# Designing an antibody Fv against a DUF2794 domain-containing protein

Target, a DUF2794 domain-containing protein (residues named without a prefix): MNMSPPSPFSAGQAPTQVAFDRREMAVILGLYGRMVAAGEWRDYGISMLSDMAVFSVFRRTAEHPLYRIEKRPRLRNRQGMYAVVGMDGQVLKRGQDLTSVLRVLERKLIRVVRPD

Starting Fv (heavy chain H:, light chain L:, each numbered sequentially): VH: QVQLVESGGGVVQPGRSLRLSCAASGFTFSSYAMHWVRQAPGKGLEWVAVIFSDGNGSYSVDSVKGRFTISRDNSKNTLFLQMNSLRAEDTAVYYCAKNKGPGSLNGAMDVWGQGTTVTVSS VL: QSVLTQPPSVSAAPGQKVTISCSGSSSNLRYLAASWYQQLPGTAPKLLIYDNNKRPSGIPDRFSGSKSGTSTTLGITGLQTGDEADYYCGTLDISLVAIVFGGGTKLTVL

Backbone model:
């Protein structure tokens, strides 16, 4: 009774979804910007699922992702809410602090961007 | 050819609601993020919101957070903006725009609609 | 107050060259791609430049873009009266997690 017929706005009948908040996105985009400037990354995608949020990083638009940055709140009190995952699904780093977890990708930046 | 057509604008009093629609054609709608951008009379462009290609996840400008909801129906190739608690400062032409690259916000907006006018006045 | 700063207006005669500047910061133009839009009177914006210096199909090569540091520049050569429009720069801002535009530059062709 109190539910009207489905509308376009109810099409997503909002499955509970995990999202990066603004502070988390700013940290991720800060790293992303530096990697784009270094020529290593070209594009990204964001997925917001019932159990995690994913920031996928691409060398070329619409190709296989190089890395995924994941947020899984269910793991907040266990192995850590944030992770960096490589192309083969290997967890490269997991932890509670997003900035610390993303350092695994910053070390790759140092190796790739050589002075001179 | 890629085309975006907005509708649903009108004149309303403050505190009221409006729902804008944007009909898309000529491209694979479900592959692209979509934006709303507005322009107050005599003013510049202001980005309002984006929704990602699968309809999950969105970001919006602070001035509309909690009041405006962007959504999409990929089966009908339609983008929406639900505007609640409208204020005089929301008066603008509202454009829908297609993100140039699939899945990316680092790109530009390559196709724009003609806009629909929203006027909020007492 | 726009996050990206543009001059409010520029003018030049037909056939001349003009540049329009857009200043940002390390939270946007330093690291992220610039775009430029033309808005003819009474019409929707139209993309002129993306990825700092690339033109979409159908945009003539007398429109050019560049980016250096935290600034981007739109160049227009061979000015025509039909180029009289408002021009906006745009990019992603990291801190705001939002697309931002400059305040716009009105080009008058005299």
């Amino acid at each position: 009774m109190n539910m009207s017929p489905p509308s376009p706005f109810s099409a997503g009948q909002a499955p509970t979804q995990v999202a990066f908040d603004r502070r988390e996105m700013a940290v991720i985009l800060g790293l992303y910007g530096r990697m784009v400037a270094a020529g290593e990354w070209r594009d990204y995608g964001i997925s917001m699922l019932s159990d995690m949020a994913v920031f996928s990083v691409f060398r070329r638009t619409a190709e296989h992702p190089l890395y995924r940055i994941e947020k899984r709140p269910r793991l907040r009190n266990r192995q850590g809410m944030y992770a960096v995952v490589g192309m083969d699904g290997q967890v490269l780093k997991r932890g509670q602090d997003l900035t610390s977890v993303l350092r695994v990708l910053e070390r790759k930046l140092i190796r790739v961007v050589r002075p001179d | 050819q890629v085309q975006l057509v907005e509708s649903g604008g009108g004149v309303v009093q403050p505190g009221r609601s409006l729902r804008l629609s944007c009909a898309a054609s000529g491209f694979t709608f479900s592959s692209y993020a979509m934006h709303w951008v507005r322009q107050a009379p005599g003013k510049g462009l202001e980005w309002v919101a984006v929704i990602f290609s699968d309809g999950n996840g969105s970001y919006s400008v602070d001035s509309v957070k909690g009041r405006f909801t962007i959504s999409r129906d990929n089966s009908k190739n339609t983008l929406f903006l639900q505007m609640n608690s409208l204020r005089a400062e929301d008066t603008a032409v509202y454009y829908c725009a297609k993100n140039k690259g699939p899945g990316s916000l680092n790109g530009a907006m390559d196709v724009w609609g003609q806009g629909t006018t929203v006027t909020v006045s007492s | 107050q726009s996050v990206l700063t543009q001059p409010p207006s520029v003018s030049a005669a037909p056939g001349q060259k003009v540049t329009i500047s857009c200043s940002g910061s390390s939270s946007n133009l330093r690291y992220l791609a610039a775009s430029w839009y033309q808005q003819l009177p009474g019409t929707a914006p139209k993309l002129l430049i993306y990825d700092n210096n690339k033109r979409p199909s159908g945009i003539p090569d007398r429109f050019s873009g560049s980016k250096s540091g935290t600034s981007t520049t739109l160049g227009i050569t061979g000015l025509q009266t039909g180029d009289e429009a408002d021009y906006y720069c745009g990019t992603l801002d990291i801190s705001l997690v939002a697309i931002v535009f400059g305040g716009g530059t009105k080009l008058t062709v005299l």

All structures and binding effects here are computed rather than measured.

## Design 1: H:F52L + L:L96E

H:F52 in CDR-H2 rests against I46, while L:L96 in CDR-L3 grazes R22. What would you anticipate from shrinking the first and making the second acidic?

Result: A large predicted decline, so the starting design remains the incumbent. No reliable bound structure emerges, and neither change can be blamed alone.

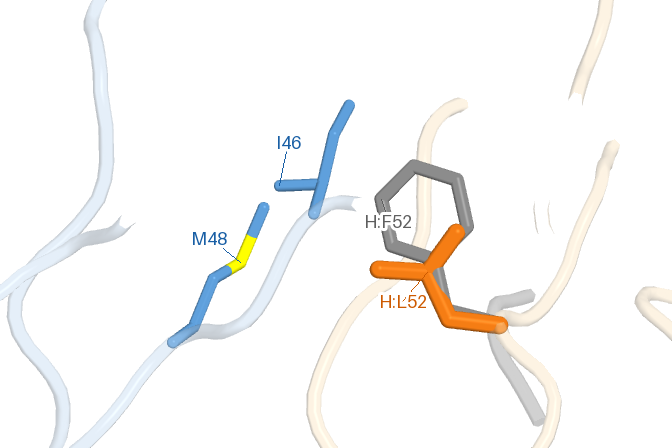
H:F52L beside I46 and M48, with the old side chain gray, the new one orange and target residues blue. Throughout, dashed lines are the polar contacts of just the one model drawn; the text counts only contacts that most of the models share.

## Design 2: L:I94A

L:I94 in CDR-L3 lies against the helical residues A26 and L29. Does trimming it to alanine weaken binding?

Result: No, it strengthens predicted binding, and this design becomes the incumbent. Alanine keeps only the L29 contact. Elsewhere, H:Y59 gains a hydrogen bond to the F20 backbone and L:Y31 reaches A37. A smaller side chain may let the Fv settle more comfortably against the helix.

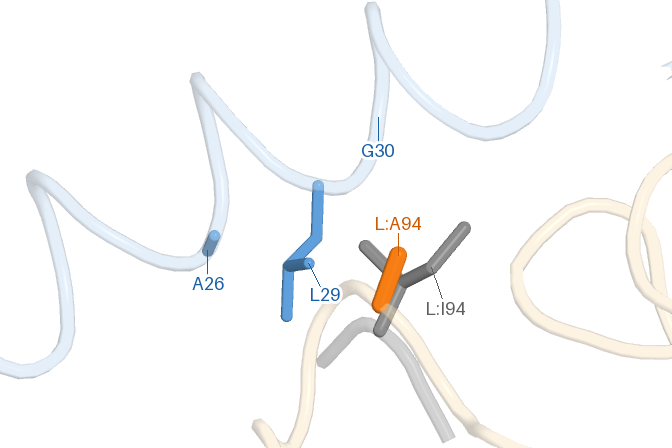
L:I94A with A26, L29 and G30.

## Design 3: H:N106F + L:L32H

H:N106 in CDR-H3 skims Y32, R42 and D43, and L:L32 in CDR-L1 sits against G33. Does this pair of changes help or hurt?

Result: It is predicted to help, and both changes carry forward. The pose shifts: H:F106 meets L29 and hydrogen-bonds through its backbone to Y44, while L:H32 only brushes L29 and G33. H:L105 picks up I46, and H:S104 loses its hydrogen bond to D43. Added hydrophobic contact plausibly outweighs that loss, though the credit belongs to the pair.

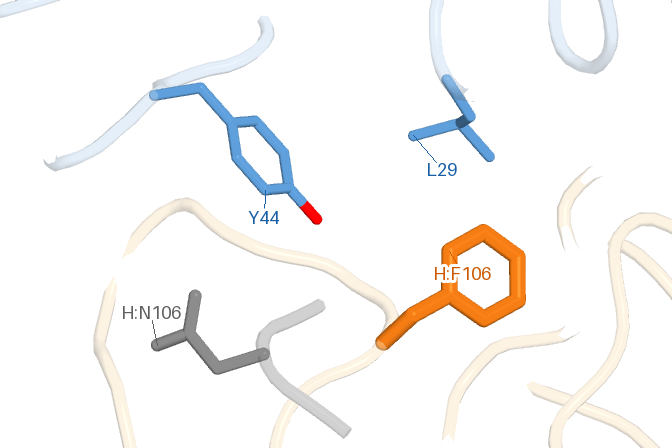
H:N106F with L29 and Y44, the old binder superimposed on the new pose.

## Design 4: H:G57A

H:G57 in CDR-H2 is just within reach of M48. Is adding a methyl group a gain-of-affinity change?

Result: No, predicted affinity is about the same, and the incumbent stays. Alanine presses against M48, but H:L105 loses I46, so the effects may cancel.

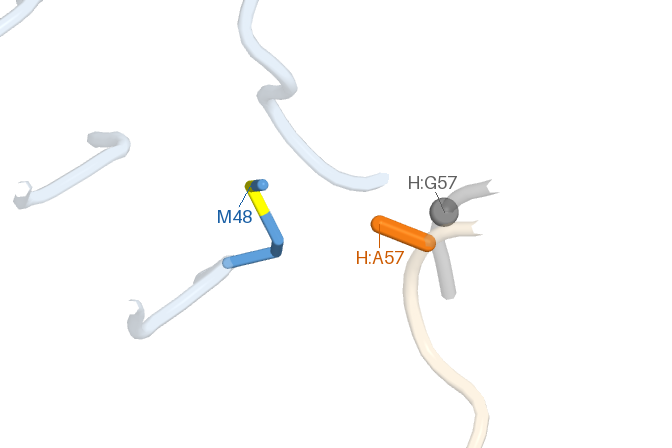
H:G57A next to M48.

## Design 5: H:F106V

H:F106 contacts L29 and makes a backbone hydrogen bond to Y44. Does valine here cost us anything?

Result: Yes, modelled binding weakens, so phenylalanine stays. The backbone bond survives, but the L29 contact disappears, as does that between H:L105 and I46. Valine is hydrophobic but probably too short to reach the helix.

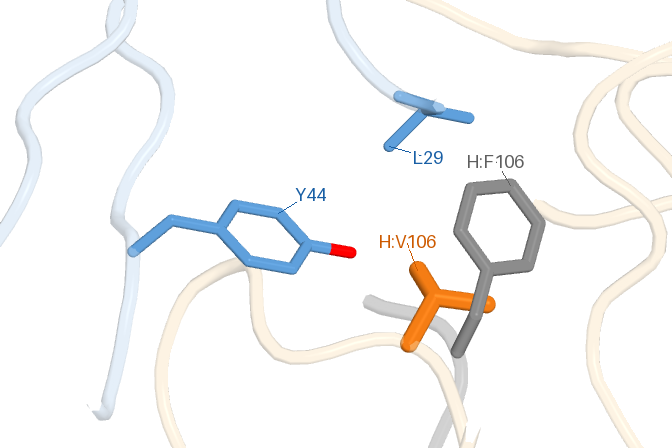
H:F106V with L29 and Y44.

## Design 6: L:L96G + L:V97I

In CDR-L3, the L:L96 backbone hydrogen-bonds to R22, and L:V97 nestles among R22, M25 and A26. Which binds more tightly, this variant or the incumbent?

Result: The incumbent, by a wide predicted margin. The variant cannot be placed reliably on the target. Glycine might loosen the loop or isoleucine might crowd the helix, but the pair does not separate these possibilities.

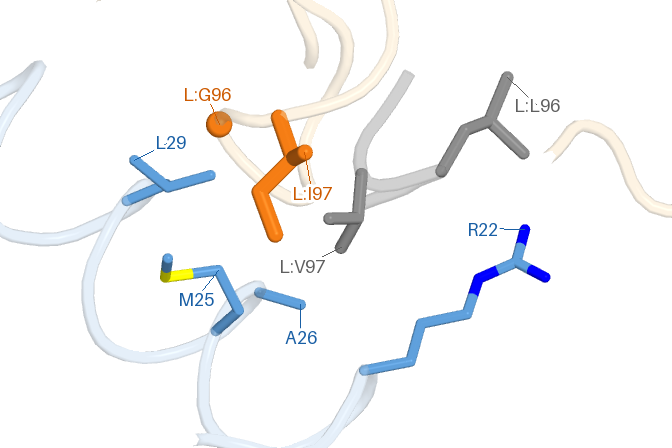
L:L96G + L:V97I overlaid on the incumbent's pose, with R22, M25, A26 and L29.

## Design 7: H:G103Y + L:V97Y

H:G103 in CDR-H3 shares a backbone-to-backbone hydrogen bond with the strand residue I46, and L:V97 touches R22, M25 and A26. What would you expect from tyrosine at both positions?

Result: A steep decline in computed binding, and the incumbent stands. With no trustworthy structure to inspect, we can only suspect that one or both rings lack room.

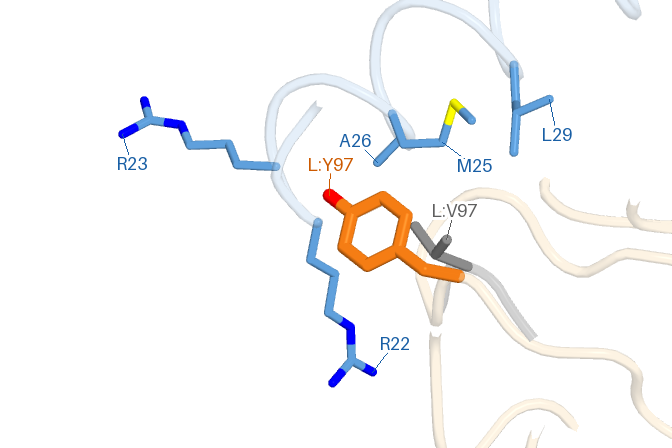
L:V97Y overlaid on the incumbent's pose, with R22, R23, M25, A26 and L29.

## Design 8: L:Y31T

L:Y31 in CDR-L1 lies along the helical residues G33, R34 and A37. Does threonine here weaken binding?

Result: Yes, predicted binding falls sharply, and tyrosine is retained. Threonine keeps G33 and R34 but misses A37, and a new hydrogen bond from L:H32 to the L29 backbone does not compensate. Glycine leaves a flat patch on a helix, which a broad ring likely covers better.

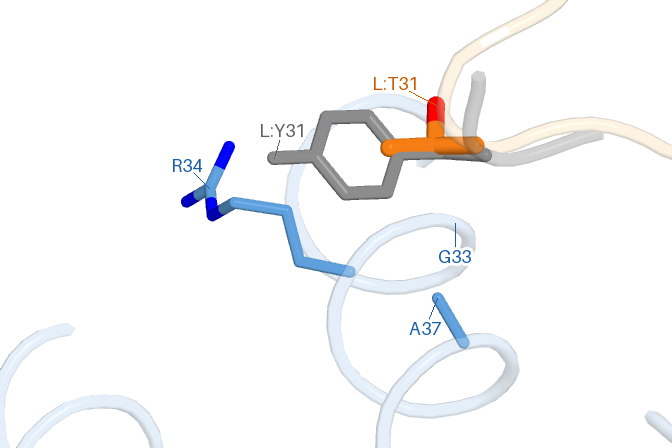
L:Y31T with G33, R34 and A37.

## Design 9: H:S104Y + L:V97Y

H:S104 in CDR-H3 leans on Y44, and L:V97 on R22, M25 and A26. Do tyrosines at these sites help or hurt?

Result: They are predicted to hurt badly, and neither is kept. No dependable binding mode appears. L:V97Y, shared with design 7, is the natural suspect, although neither design isolates it.

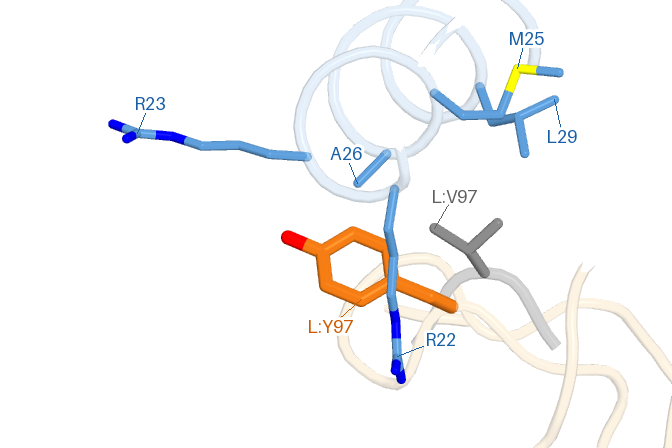
L:V97Y from this variant, placed in the incumbent's pose near R22, R23, M25, A26 and L29.

## Design 10: H:N56F + H:S104M

H:N56 in CDR-H2 contacts the loop residue Q17, and H:S104 contacts Y44. Do larger, more hydrophobic side chains gain affinity?

Result: No, modelled affinity is essentially unchanged, so the incumbent remains. H:F56 adds M48 to its Q17 contact, and H:M104 still meets Y44. These sites appear to accept bulk, but the contacts do not explain why it brings no benefit.

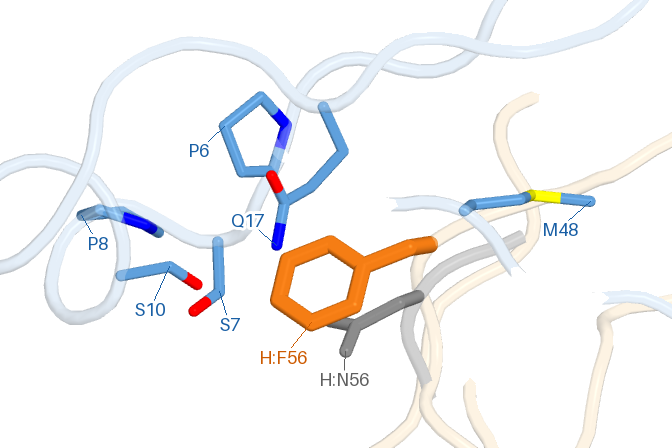
H:N56F with P6, S7, P8, S10, Q17 and M48.

## Design 11: L:V97D

L:V97 touches M25, A26 and the positively charged R22. Does a negatively charged aspartate cost us anything?

Result: Yes, a great deal of predicted binding is lost, and valine stays. No convincing complex forms. Stripping water from a carboxylate beside M25 and A26 probably costs more than attraction to R22 could repay.

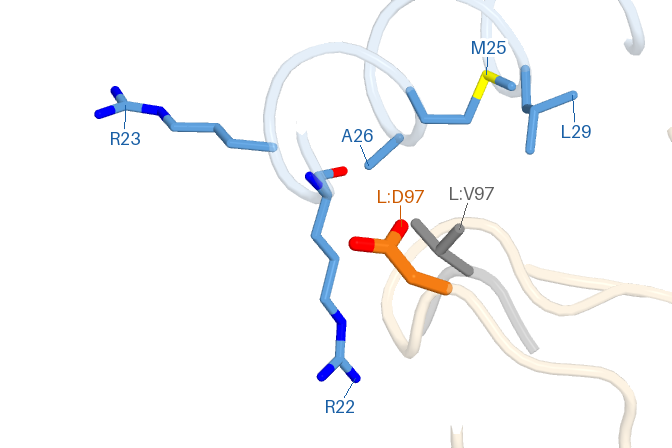
L:V97D overlaid on the incumbent's pose, with R22, R23, M25, A26 and L29.

## Design 12: H:F52L

H:F52 still rests on I46 in the target's strand. With leucine as the only change, which binds more tightly, variant or incumbent?

Result: The variant is predicted to, and it becomes the incumbent. Leucine touches both I46 and M48, perhaps because its branched shape fits them better than a flat ring. This casts suspicion on L:L96E in design 1, although the surrounding sequence also differed there.

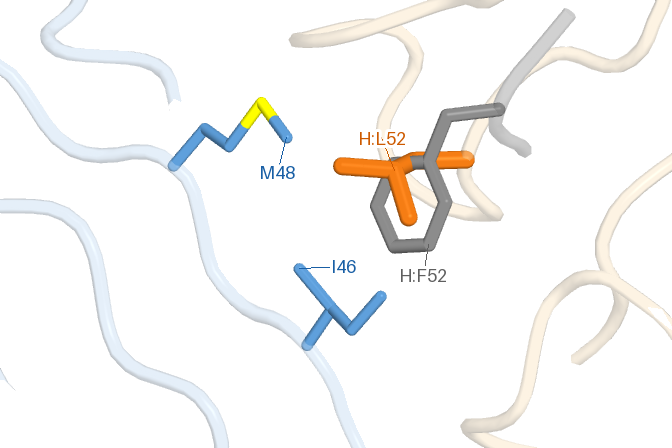
H:F52L with I46 and M48.

## Design 13: L:V97T

L:V97 remains against R22, M25 and A26. What would you anticipate from threonine, which swaps one methyl for a hydroxyl?

Result: A large predicted decline, leaving the incumbent in place. The bound arrangement becomes uncertain. Since the two side chains are nearly the same shape, polarity is the likely problem.

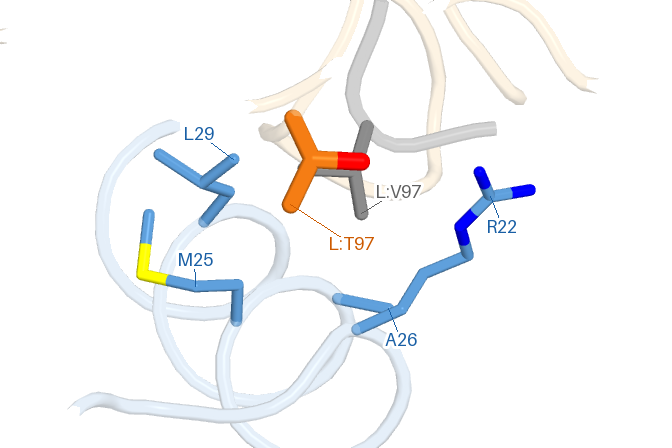
L:V97T overlaid on the incumbent's pose, with R22, M25, A26 and L29.

## Design 14: L:L92S + L:V97I

L:L92 in CDR-L3 meets L29, a helical turn beyond L:V97's partners R22, M25 and A26. Does this pair weaken binding?

Result: Yes, computed binding drops steeply, and both changes are discarded. No credible placement is found. Serine may give up hydrophobic contact with L29, and isoleucine may be too large. Both designs containing L:V97I fare poorly, but each carries a second change.

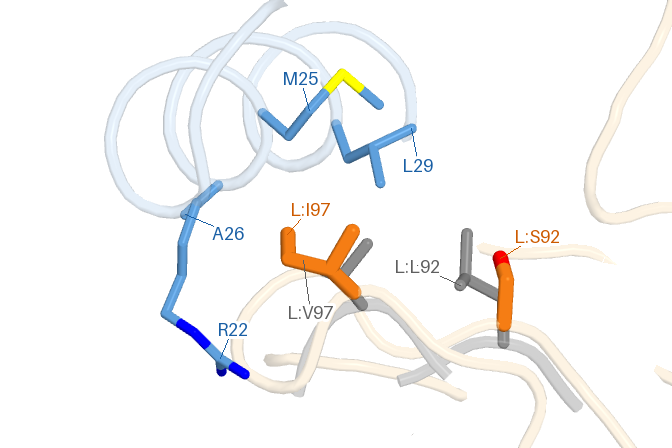
L:L92S + L:V97I with R22, M25, A26 and L29.

## The resulting Fv

Design 12 is the best overall, combining H:F52L + H:N106F + L:L32H + L:I94A. It has a confidently modelled interface and is predicted to bind far better than the start.

Its sequence: VH: QVQLVESGGGVVQPGRSLRLSCAASGFTFSSYAMHWVRQAPGKGLEWVAVILSDGNGSYSVDSVKGRFTISRDNSKNTLFLQMNSLRAEDTAVYYCAKNKGPGSLFGAMDVWGQGTTVTVSS VL: QSVLTQPPSVSAAPGQKVTISCSGSSSNLRYHAASWYQQLPGTAPKLLIYDNNKRPSGIPDRFSGSKSGTSTTLGITGLQTGDEADYYCGTLDASLVAIVFGGGTKLTVL

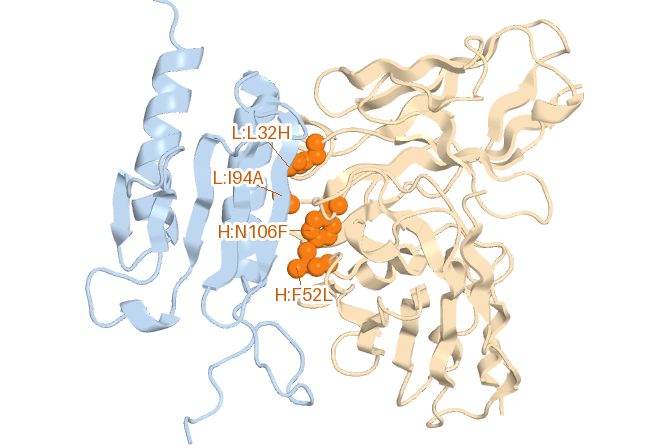
The final complex, target pale blue and binder pale orange, with side chains that differ from the start as orange spheres.

## What this target wants

Along the helical surface from R22 to A37, the predictions favor closely fitted, mostly nonpolar side chains: compact L:V97, small L:A94, aromatic L:Y31, and a large hydrophobe at H:F106 joining L:L92 on L29. On the strand, they favor leucine at H:52 against I46 and M48. The modelled interface also includes backbone hydrogen bonds from H:L105 and H:F106 to Y44, a bond from H:Y59 to the F20 backbone, and a salt bridge between H:D62 and R22.

The predictions argue against polar or charged residues at L:97 and, less conclusively, larger ones. They also discourage shortening L:Y31 or H:F106, and show no reward for the extra bulk tried at H:56, H:57 and H:104.